# Side-chain replacements in a minibinder against a DUF5017 protein

The target was a DUF5017 domain-containing protein from Chitinophaga.

Target sequence: MKTVLIILSILTMTVSCKKEPKLDTPDFNLTASSVTFEAGKEGQFDFEGTAGIISFYSGETGFEYAPPGTAGSVNKSVTVKGYSDARPTKFTYTYAAKGTYKAFFVAKNVNIYAGKEVVRAITVTVTD

Starting binder sequence: GGPYEEGERNLTLASMLESLAEDMEAVVENAADDDPERRRREYEILLDLYQRVRARLEEQEAAQ

In silico complex, binder last:
């Protein structure tokens, strides 16, 4: 009787752990939808909120955002924030060449059961 | 609109693995010399998550 009750309690805890635990959608937003930077000079992005991981895709060749599981080119990101208690409000990046880029910030909350991400886009105009 | 637009998504376990692998790659390639110990800790956290998510995906597939 007591052994069965202990086993049922353990199984109940295991079943509860097997349900997708609540995982908050990242509260992450950019403060603008477009920015203008000078080529070769450090530009700044401003944002509010945070997430467990924040990654930046500049929109330059090789650094374009593609959702996981998308067939295509290899994509590279720049880490804005890895797993830490940091709550940055800005990120700096230098574009080398003039042009118009569609950049993305990808904010993720992840545990061993689930992941939620928020993708924020910004148009970057780079002048000489 | 294209397939790479703003929004919110729930990740599958497989998509989480791809995303975590990309993040680990970025941490290694973007390691600033300012704080190499922080970058090492970030990589170790990502690797631990990756391995545990992979184990969970394997358990899920075995149960099907």
């Amino acid at each position: 009787m007591k052994t069965v009750l202990i086993i049922l309690s353990i199984l109940t805890m295991t079943v509860s752990c097997k349900k997708e635990p609540k995982l908050d959608t990242p509260d992450f937003n950019l403060t603008a939808s477009s920015v203008t930077f000078e080529a070769g000079k450090e530009g700044q992005f401003d944002f509010e909120g945070t997430a467990g991981i924040i990654s930046f895709y500049s929109g330059e060749t090789g650094f374009e955002y593609a959702p996981p599981g998308t067939a295509g080119s290899v994509n590279k990101s720049v880490t804005v924030k890895g797993y830490s208690d940091a709550r940055p409000t800005k990120f700096t990046y230098t574009y080398a060449a003039k042009g118009t880029y569609k950049a993305f910030f990808v904010a993720k909350n992840v545990n061993i059961y689930a992941g939620k991400e928020v993708v924020r886009a910004i148009t970057v105009t780079v002048t000489d | 609109g294209g397939p790479y637009e703003e929004g919110e998504r729930n990740l599958t376990l497989a998509s989480m693995l791809e995303s975590l692998a990309e993040d680990m790659e970025a941490v290694v390639e973007n390691a600033a010399d300012d704080d190499p110990e922080r970058r090492r800790r970030e990589y170790e956290i990502l690797l631990d998550l990756y391995q545990r998510v992979r184990a969970r995906l394997e358990e899920q597939e075995a149960a099907q």

All structures and binding outcomes described here were computed, and none came from an experiment.

1. Once the binder's glutamate 8 to alanine, arginine 9 to glutamate and aspartate 23 to serine were introduced, predicted binding weakened greatly. The variant could not be placed reliably, so the starting design remained the running best. In the binder's short strand, Glu8 had lain against target Thr25 and Val118, and Arg9 had formed a salt bridge with target Glu117. Asp23, in the first helix, had engaged target Ser55 and Lys108. Losing these charge pairs probably hurt, though no replacement could be blamed individually.

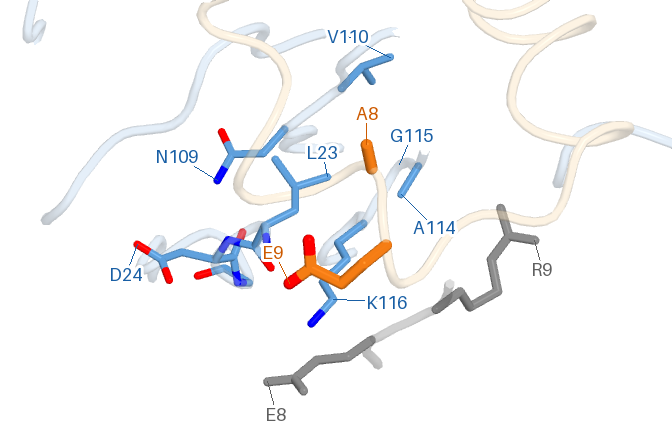
Arginine 9 to glutamate and glutamate 8 to alanine, overlaid on the earlier pose near target Thr25, Gly115 and Lys116, with old side chains gray, new ones orange and target residues blue. Throughout, dashed lines are the polar contacts of just the one model drawn; the text counts only contacts that most of the models share.

2. With tyrosine 4 to phenylalanine, glutamate 18 to glutamine and isoleucine 45 to valine, predicted binding moved upward, and this variant became the running best. Binder Phe4, in the opening loop, still touched target Tyr65, Pro67 and Phe104, though not Ala66. In the first helix, Gln18 kept the hydrogen bond to target Gly69's backbone, which needed no charge. In the second, Val45 still met target Tyr83. Such similar contacts did not reveal which replacement helped.

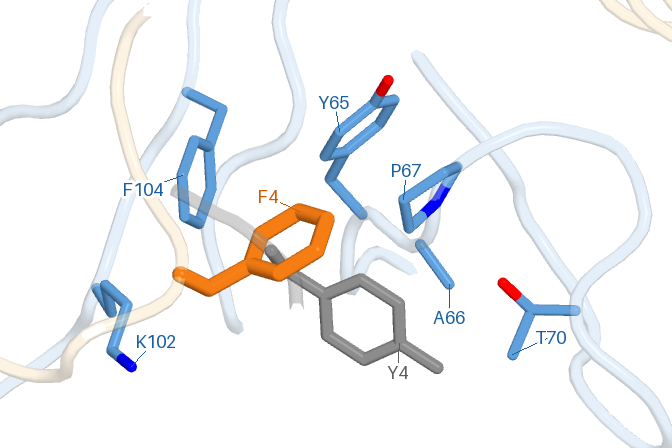
Tyrosine 4 to phenylalanine, beside target Tyr65, Pro67 and Phe104.

3. Glycine 2 to proline came out level with the running best in the prediction and was not kept. Binder Gly2, in the opening loop, had only grazed target Lys102, and proline made no lasting contact. This end of the chain apparently contributed little.

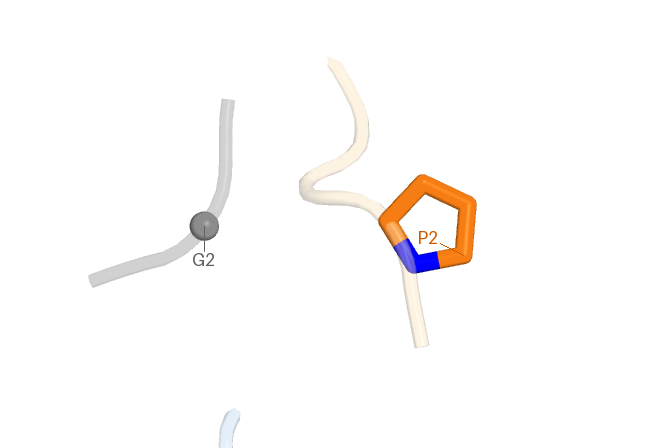
Glycine 2 to proline, with the old binder overlaid on the new pose and no target residue near enough to draw.

4. When arginine 38 to leucine was introduced, the modelled interaction persisted essentially unaltered, and arginine stayed. In this design Arg38, in the binder's second helix, had no stable target partner, and leucine merely brushed target Ser84. A small polar residue probably offered leucine little surface to bury against.

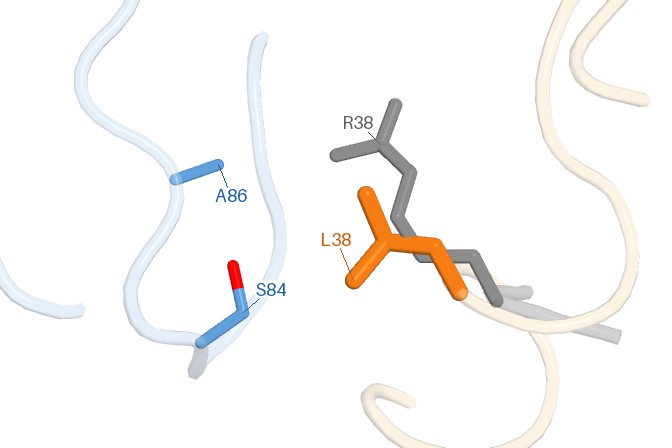
Arginine 38 to leucine, near target Ser84 and Ala86.

5. For phenylalanine 4 to glutamate, glycine 7 to glutamate and arginine 52 to lysine, the predicted direction was downward, and none was kept. Binder Glu4 gave up the ring's contacts with target Tyr65, Pro67 and Phe104. Glu7, in the same loop, retained the backbone hydrogen bond to target Val119, and Lys52, in the second helix, still touched target Ile112. A charge facing a largely nonpolar patch made position 4 a plausible but unproven cause.

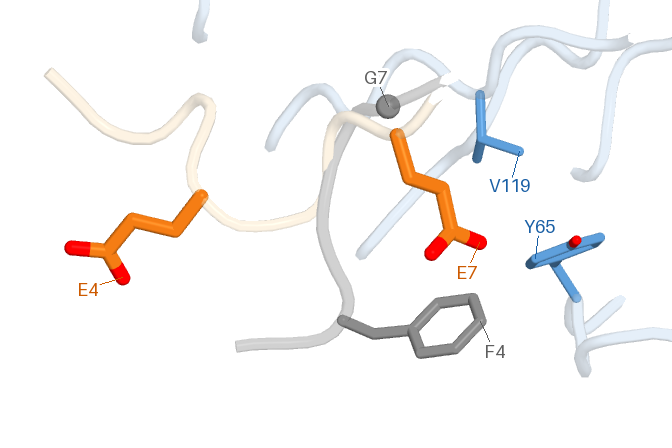
Phenylalanine 4 to glutamate and glycine 7 to glutamate, near target Tyr65 and Val119, with the old binder overlaid on the new pose.

6. Arginine 52 to histidine came out ahead in the prediction and became the running best. Both side chains rested against target Ile112 from the binder's second helix, so the contacts alone did not explain the gain. A compact, mostly neutral ring may have suited that hydrophobic neighbour better than a long, charged chain.

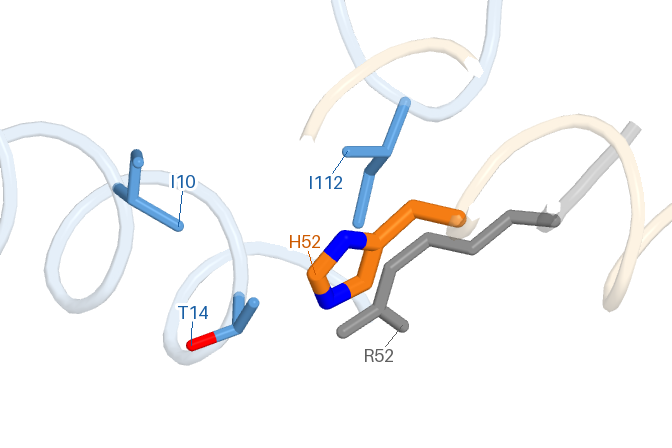
Arginine 52 to histidine, with target Ile10, Thr14 and Ile112.

7. Once methionine 16 to arginine and serine 19 to aspartate were introduced, predicted binding weakened sharply, and both were dropped. No dependable arrangement of the complex emerged. In the binder's first helix, Met16 had covered target Ala114 and Gly115, while Ser19 had hydrogen-bonded to target Lys108. Aspartate might seem a natural partner for lysine, but either new charge could have been costly to bury.

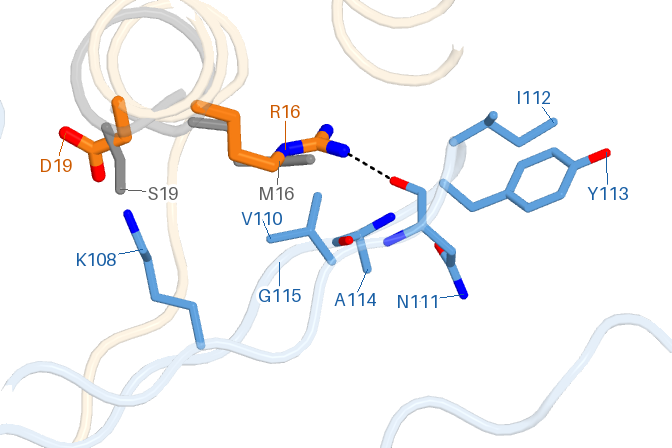
Methionine 16 to arginine and serine 19 to aspartate, near target Lys108, Ala114 and Gly115.

8. Asparagine 10 to lysine sent predicted binding downward and was not kept. Asn10, in the binder's strand, had lightly touched target Gly115 and Lys116, whereas lysine brushed only Gly115. Repulsion from Lys116 was a possible cause. Farther away, binder Arg38 lost a salt bridge to target Asp85 that the running best now made, and binder Glu42 lost hold of target Tyr83.

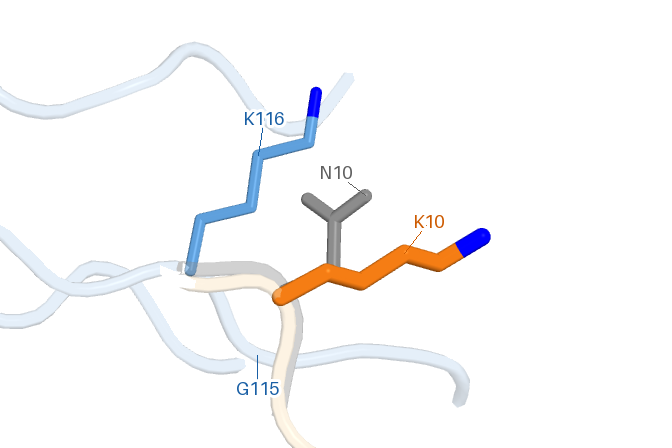
Asparagine 10 to lysine, beside target Gly115 and Lys116.

9. Glutamate 6 to isoleucine, glutamine 18 to tryptophan and arginine 56 to tryptophan together fell far behind the running best in the prediction and were discarded. The binder's position became uncertain. Its loop residue Glu6 had met target Arg120 and Ala121, Gln18 had met target Pro68 and Gly69, and Arg56, in the second helix, had met target Tyr113. Bulky hydrophobic groups may have fitted these sites poorly, but their effects could not be separated.

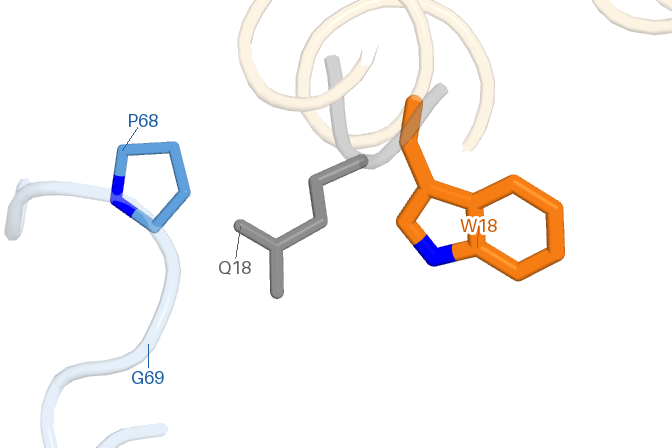
Glutamine 18 to tryptophan, overlaid on the earlier pose beside target Pro68 and Gly69.

10. With arginine 9 to glutamate and leucine 11 to lysine introduced, the computed interaction weakened greatly, and neither was retained. Again no trustworthy complex was found. Binder Arg9 had bonded to target Tyr65 and Glu117, and Leu11, just past the strand, had lain over target Gly115 and Glu117. Both variants carrying Glu9 fared badly, consistent with repulsion from Glu117, although neither isolated that replacement.

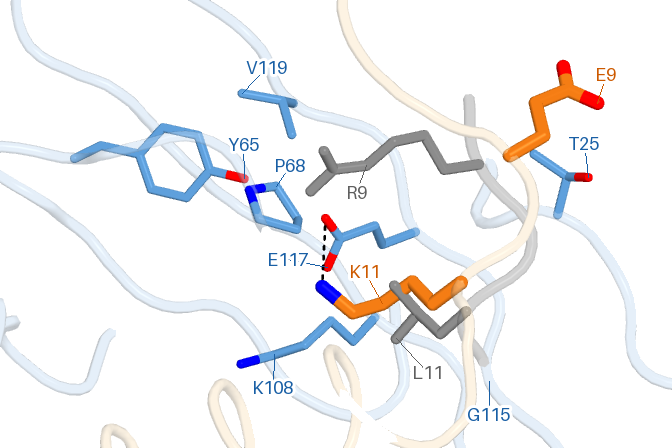
Arginine 9 to glutamate and leucine 11 to lysine, near target Tyr65, Gly115 and Glu117.

11. For glutamate 22 to alanine, the direction of predicted binding was downward, so glutamate stayed. From the binder's first helix, Glu22 had hydrogen-bonded to target Tyr57 and touched target Asn75. Alanine scarcely reached either and had no side-chain acceptor, which probably explained part of the loss. The distant contacts with target Tyr83 and Asp85 also slipped, as in variant 8.

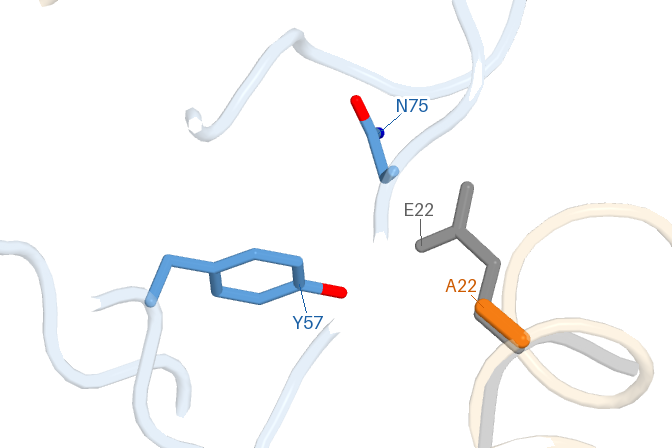
Glutamate 22 to alanine, beside target Tyr57 and Asn75.

12. Glutamate 5 to proline was predicted to be level with the running best and was not adopted. This binder loop position traded a salt bridge with target Lys102 and contact with target Phe104 for contact with target Pro67. Either the salt bridge was worth little or the new packing compensated.

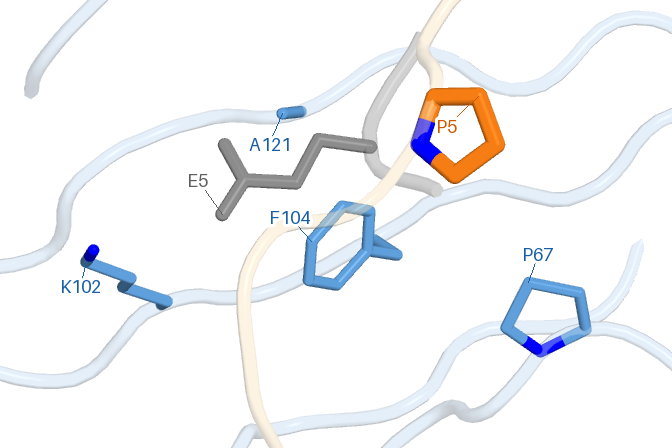
Glutamate 5 to proline, among target Pro67, Lys102 and Phe104.

13. Once glutamate 6 to aspartate was introduced, the modelled interaction weakened, and glutamate was retained. The shorter side chain in the binder's loop gained a salt bridge with target Arg120 but lost contact with target Ala121, and the distant Tyr83 and Asp85 contacts slipped again. Reach may have mattered more here than an added charge pair.

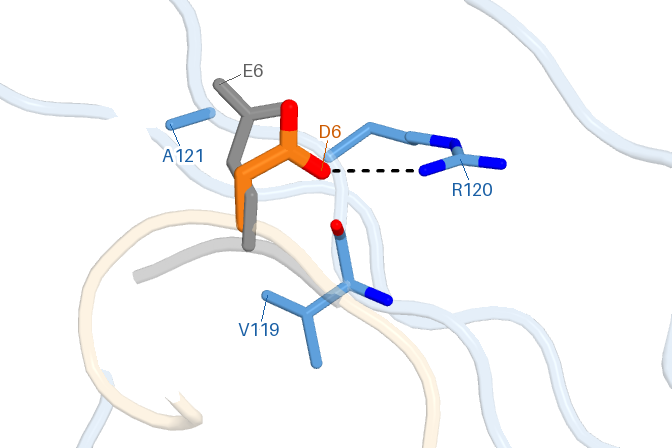
Glutamate 6 to aspartate, beside target Val119, Arg120 and Ala121.

14. Leucine 11 to serine, glutamine 18 to leucine and glutamate 22 to tyrosine moved predicted binding steeply downward, and none was kept. Binder Ser11 preserved the backbone bond to target Gly115 but no longer touched target Glu117. Leu18 and Tyr22 stayed against the target but lost the hydrogen bonds to its Gly69 and Tyr57, respectively. Simple contact apparently did not substitute for polar pairing, though each replacement's share was unknown.

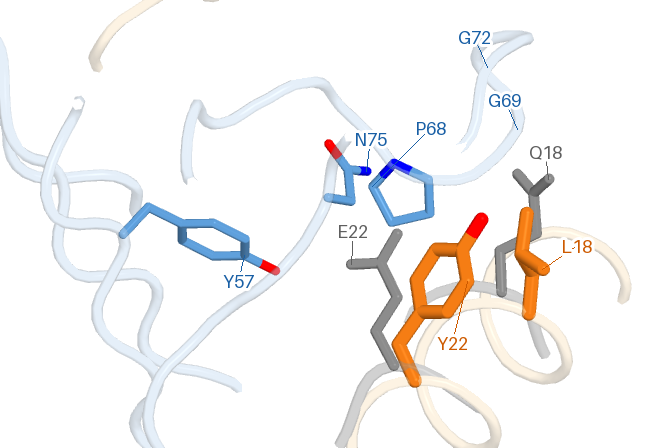
Glutamate 22 to tyrosine and glutamine 18 to leucine, near target Tyr57, Pro68, Gly69 and Asn75.

15. Proline 3 to serine, glutamate 5 to proline and aspartate 23 to arginine came out far behind in the prediction and were set aside. Binder loop position 3 made no lasting contact either way, and Pro5 had been tolerated alone, so suspicion fell on Arg23. It abandoned target Ser55 and Lys108 for Thr79 and Gly82, while binder Gln18 and Glu22 lost their hydrogen bonds. Reversing the charge near Lys108 may have displaced the first helix.

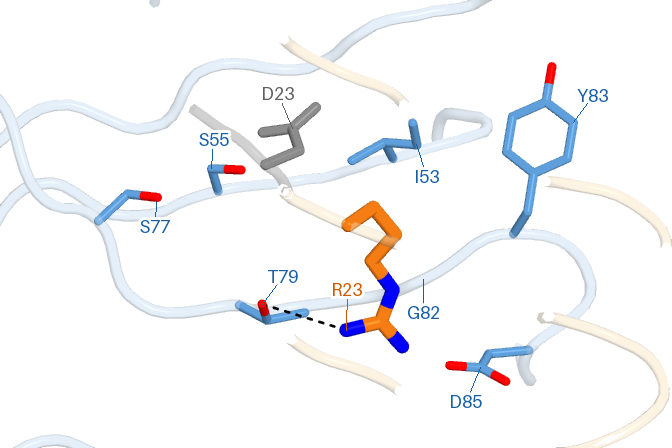
Aspartate 23 to arginine, with target Ile53, Ser55, Thr79 and Gly82.

16. When glutamate 42 to aspartate and valine 45 to isoleucine were introduced, predicted binding strengthened, and this variant became the running best. In the binder's second helix, Asp42 kept the hydrogen bonds to the backbone of target Tyr83 and Ser84 and added one to Ser84's side chain, despite lying near the like-charged target Asp85. The restored Ile45 still met Tyr83, and binder Leu46 gained contact with target Ile53. The pair may have seated the helix more snugly, but neither was tried alone.

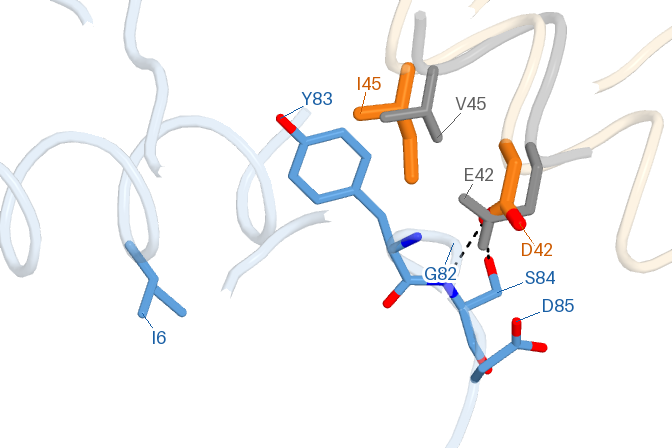
Glutamate 42 to aspartate and valine 45 to isoleucine, beside target Gly82, Tyr83, Ser84 and Asp85.

17. For asparagine 10 to aspartate and asparagine 30 to glutamine, predicted binding showed no clear movement, and neither was kept. Binder Asp10 formed a salt bridge with target Lys116. Gln30, in the loop between the helices, kept its contacts with target Val78 and Thr79 and added a bond to Thr79's backbone. The new bonds brought no net gain, perhaps because they only replaced bonds to water.

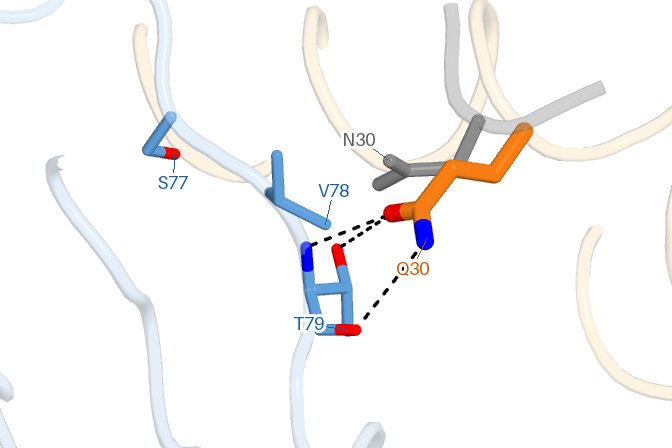
Asparagine 30 to glutamine, beside target Ser77, Val78 and Thr79.

Variant 16 was the best overall, with a confidently modelled interface and predicted binding far better than at the start. It carried Phe4, Gln18, Asp42 and His52, with position 45 back at isoleucine.

Final binder sequence: GGPFEEGERNLTLASMLQSLAEDMEAVVENAADDDPERRRRDYEILLDLYQHVRARLEEQEAAQ

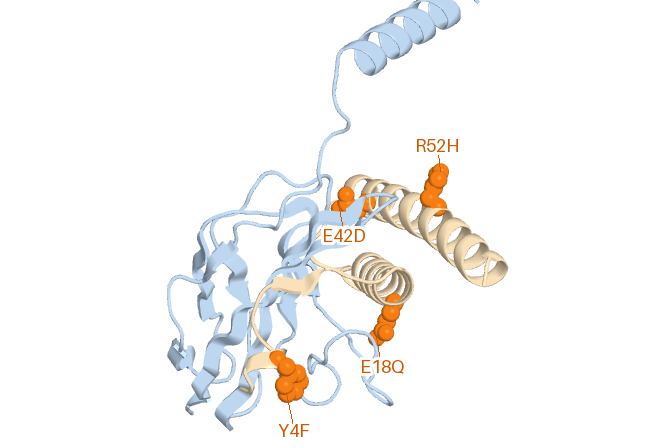
The whole final complex, with the target pale blue, the binder pale orange and side chains differing from the start as orange spheres.

The predictions favored a binder that paired its backbone, through positions 7, 9 and 11, with the target strand at Val119, Glu117 and Gly115. Around that pairing they favored an aromatic ring at binder position 4, glutamate at 6, arginine at 9 facing target Glu117, and nonpolar side chains at 11 and 16.

Along the binder's first helix, they favored polar partners: glutamine at 18 for target Gly69, serine at 19 for Lys108, and aspartate at 23 for Ser55 and Lys108. Glutamate was preferred at 22, although its bond to target Tyr57 was not evident in the final model. Along the second helix, they favored aspartate at 42 for the target's Tyr83–Ser84 loop and histidine at 52 against target Ile112. Hydrophobic residues at 45, 46, 49 and 53, mostly left untested, covered target Ile53, Tyr83, Asn111 and Ile112.

The predictions argued against reversing the charge at binder positions 9 or 23, placing lysine at 10, shortening 6 or 22, putting charges at 4, 11 or 16, and making 18 hydrophobic. Several of these cautions rested on combined replacements, so they were less certain than those from replacements tried alone.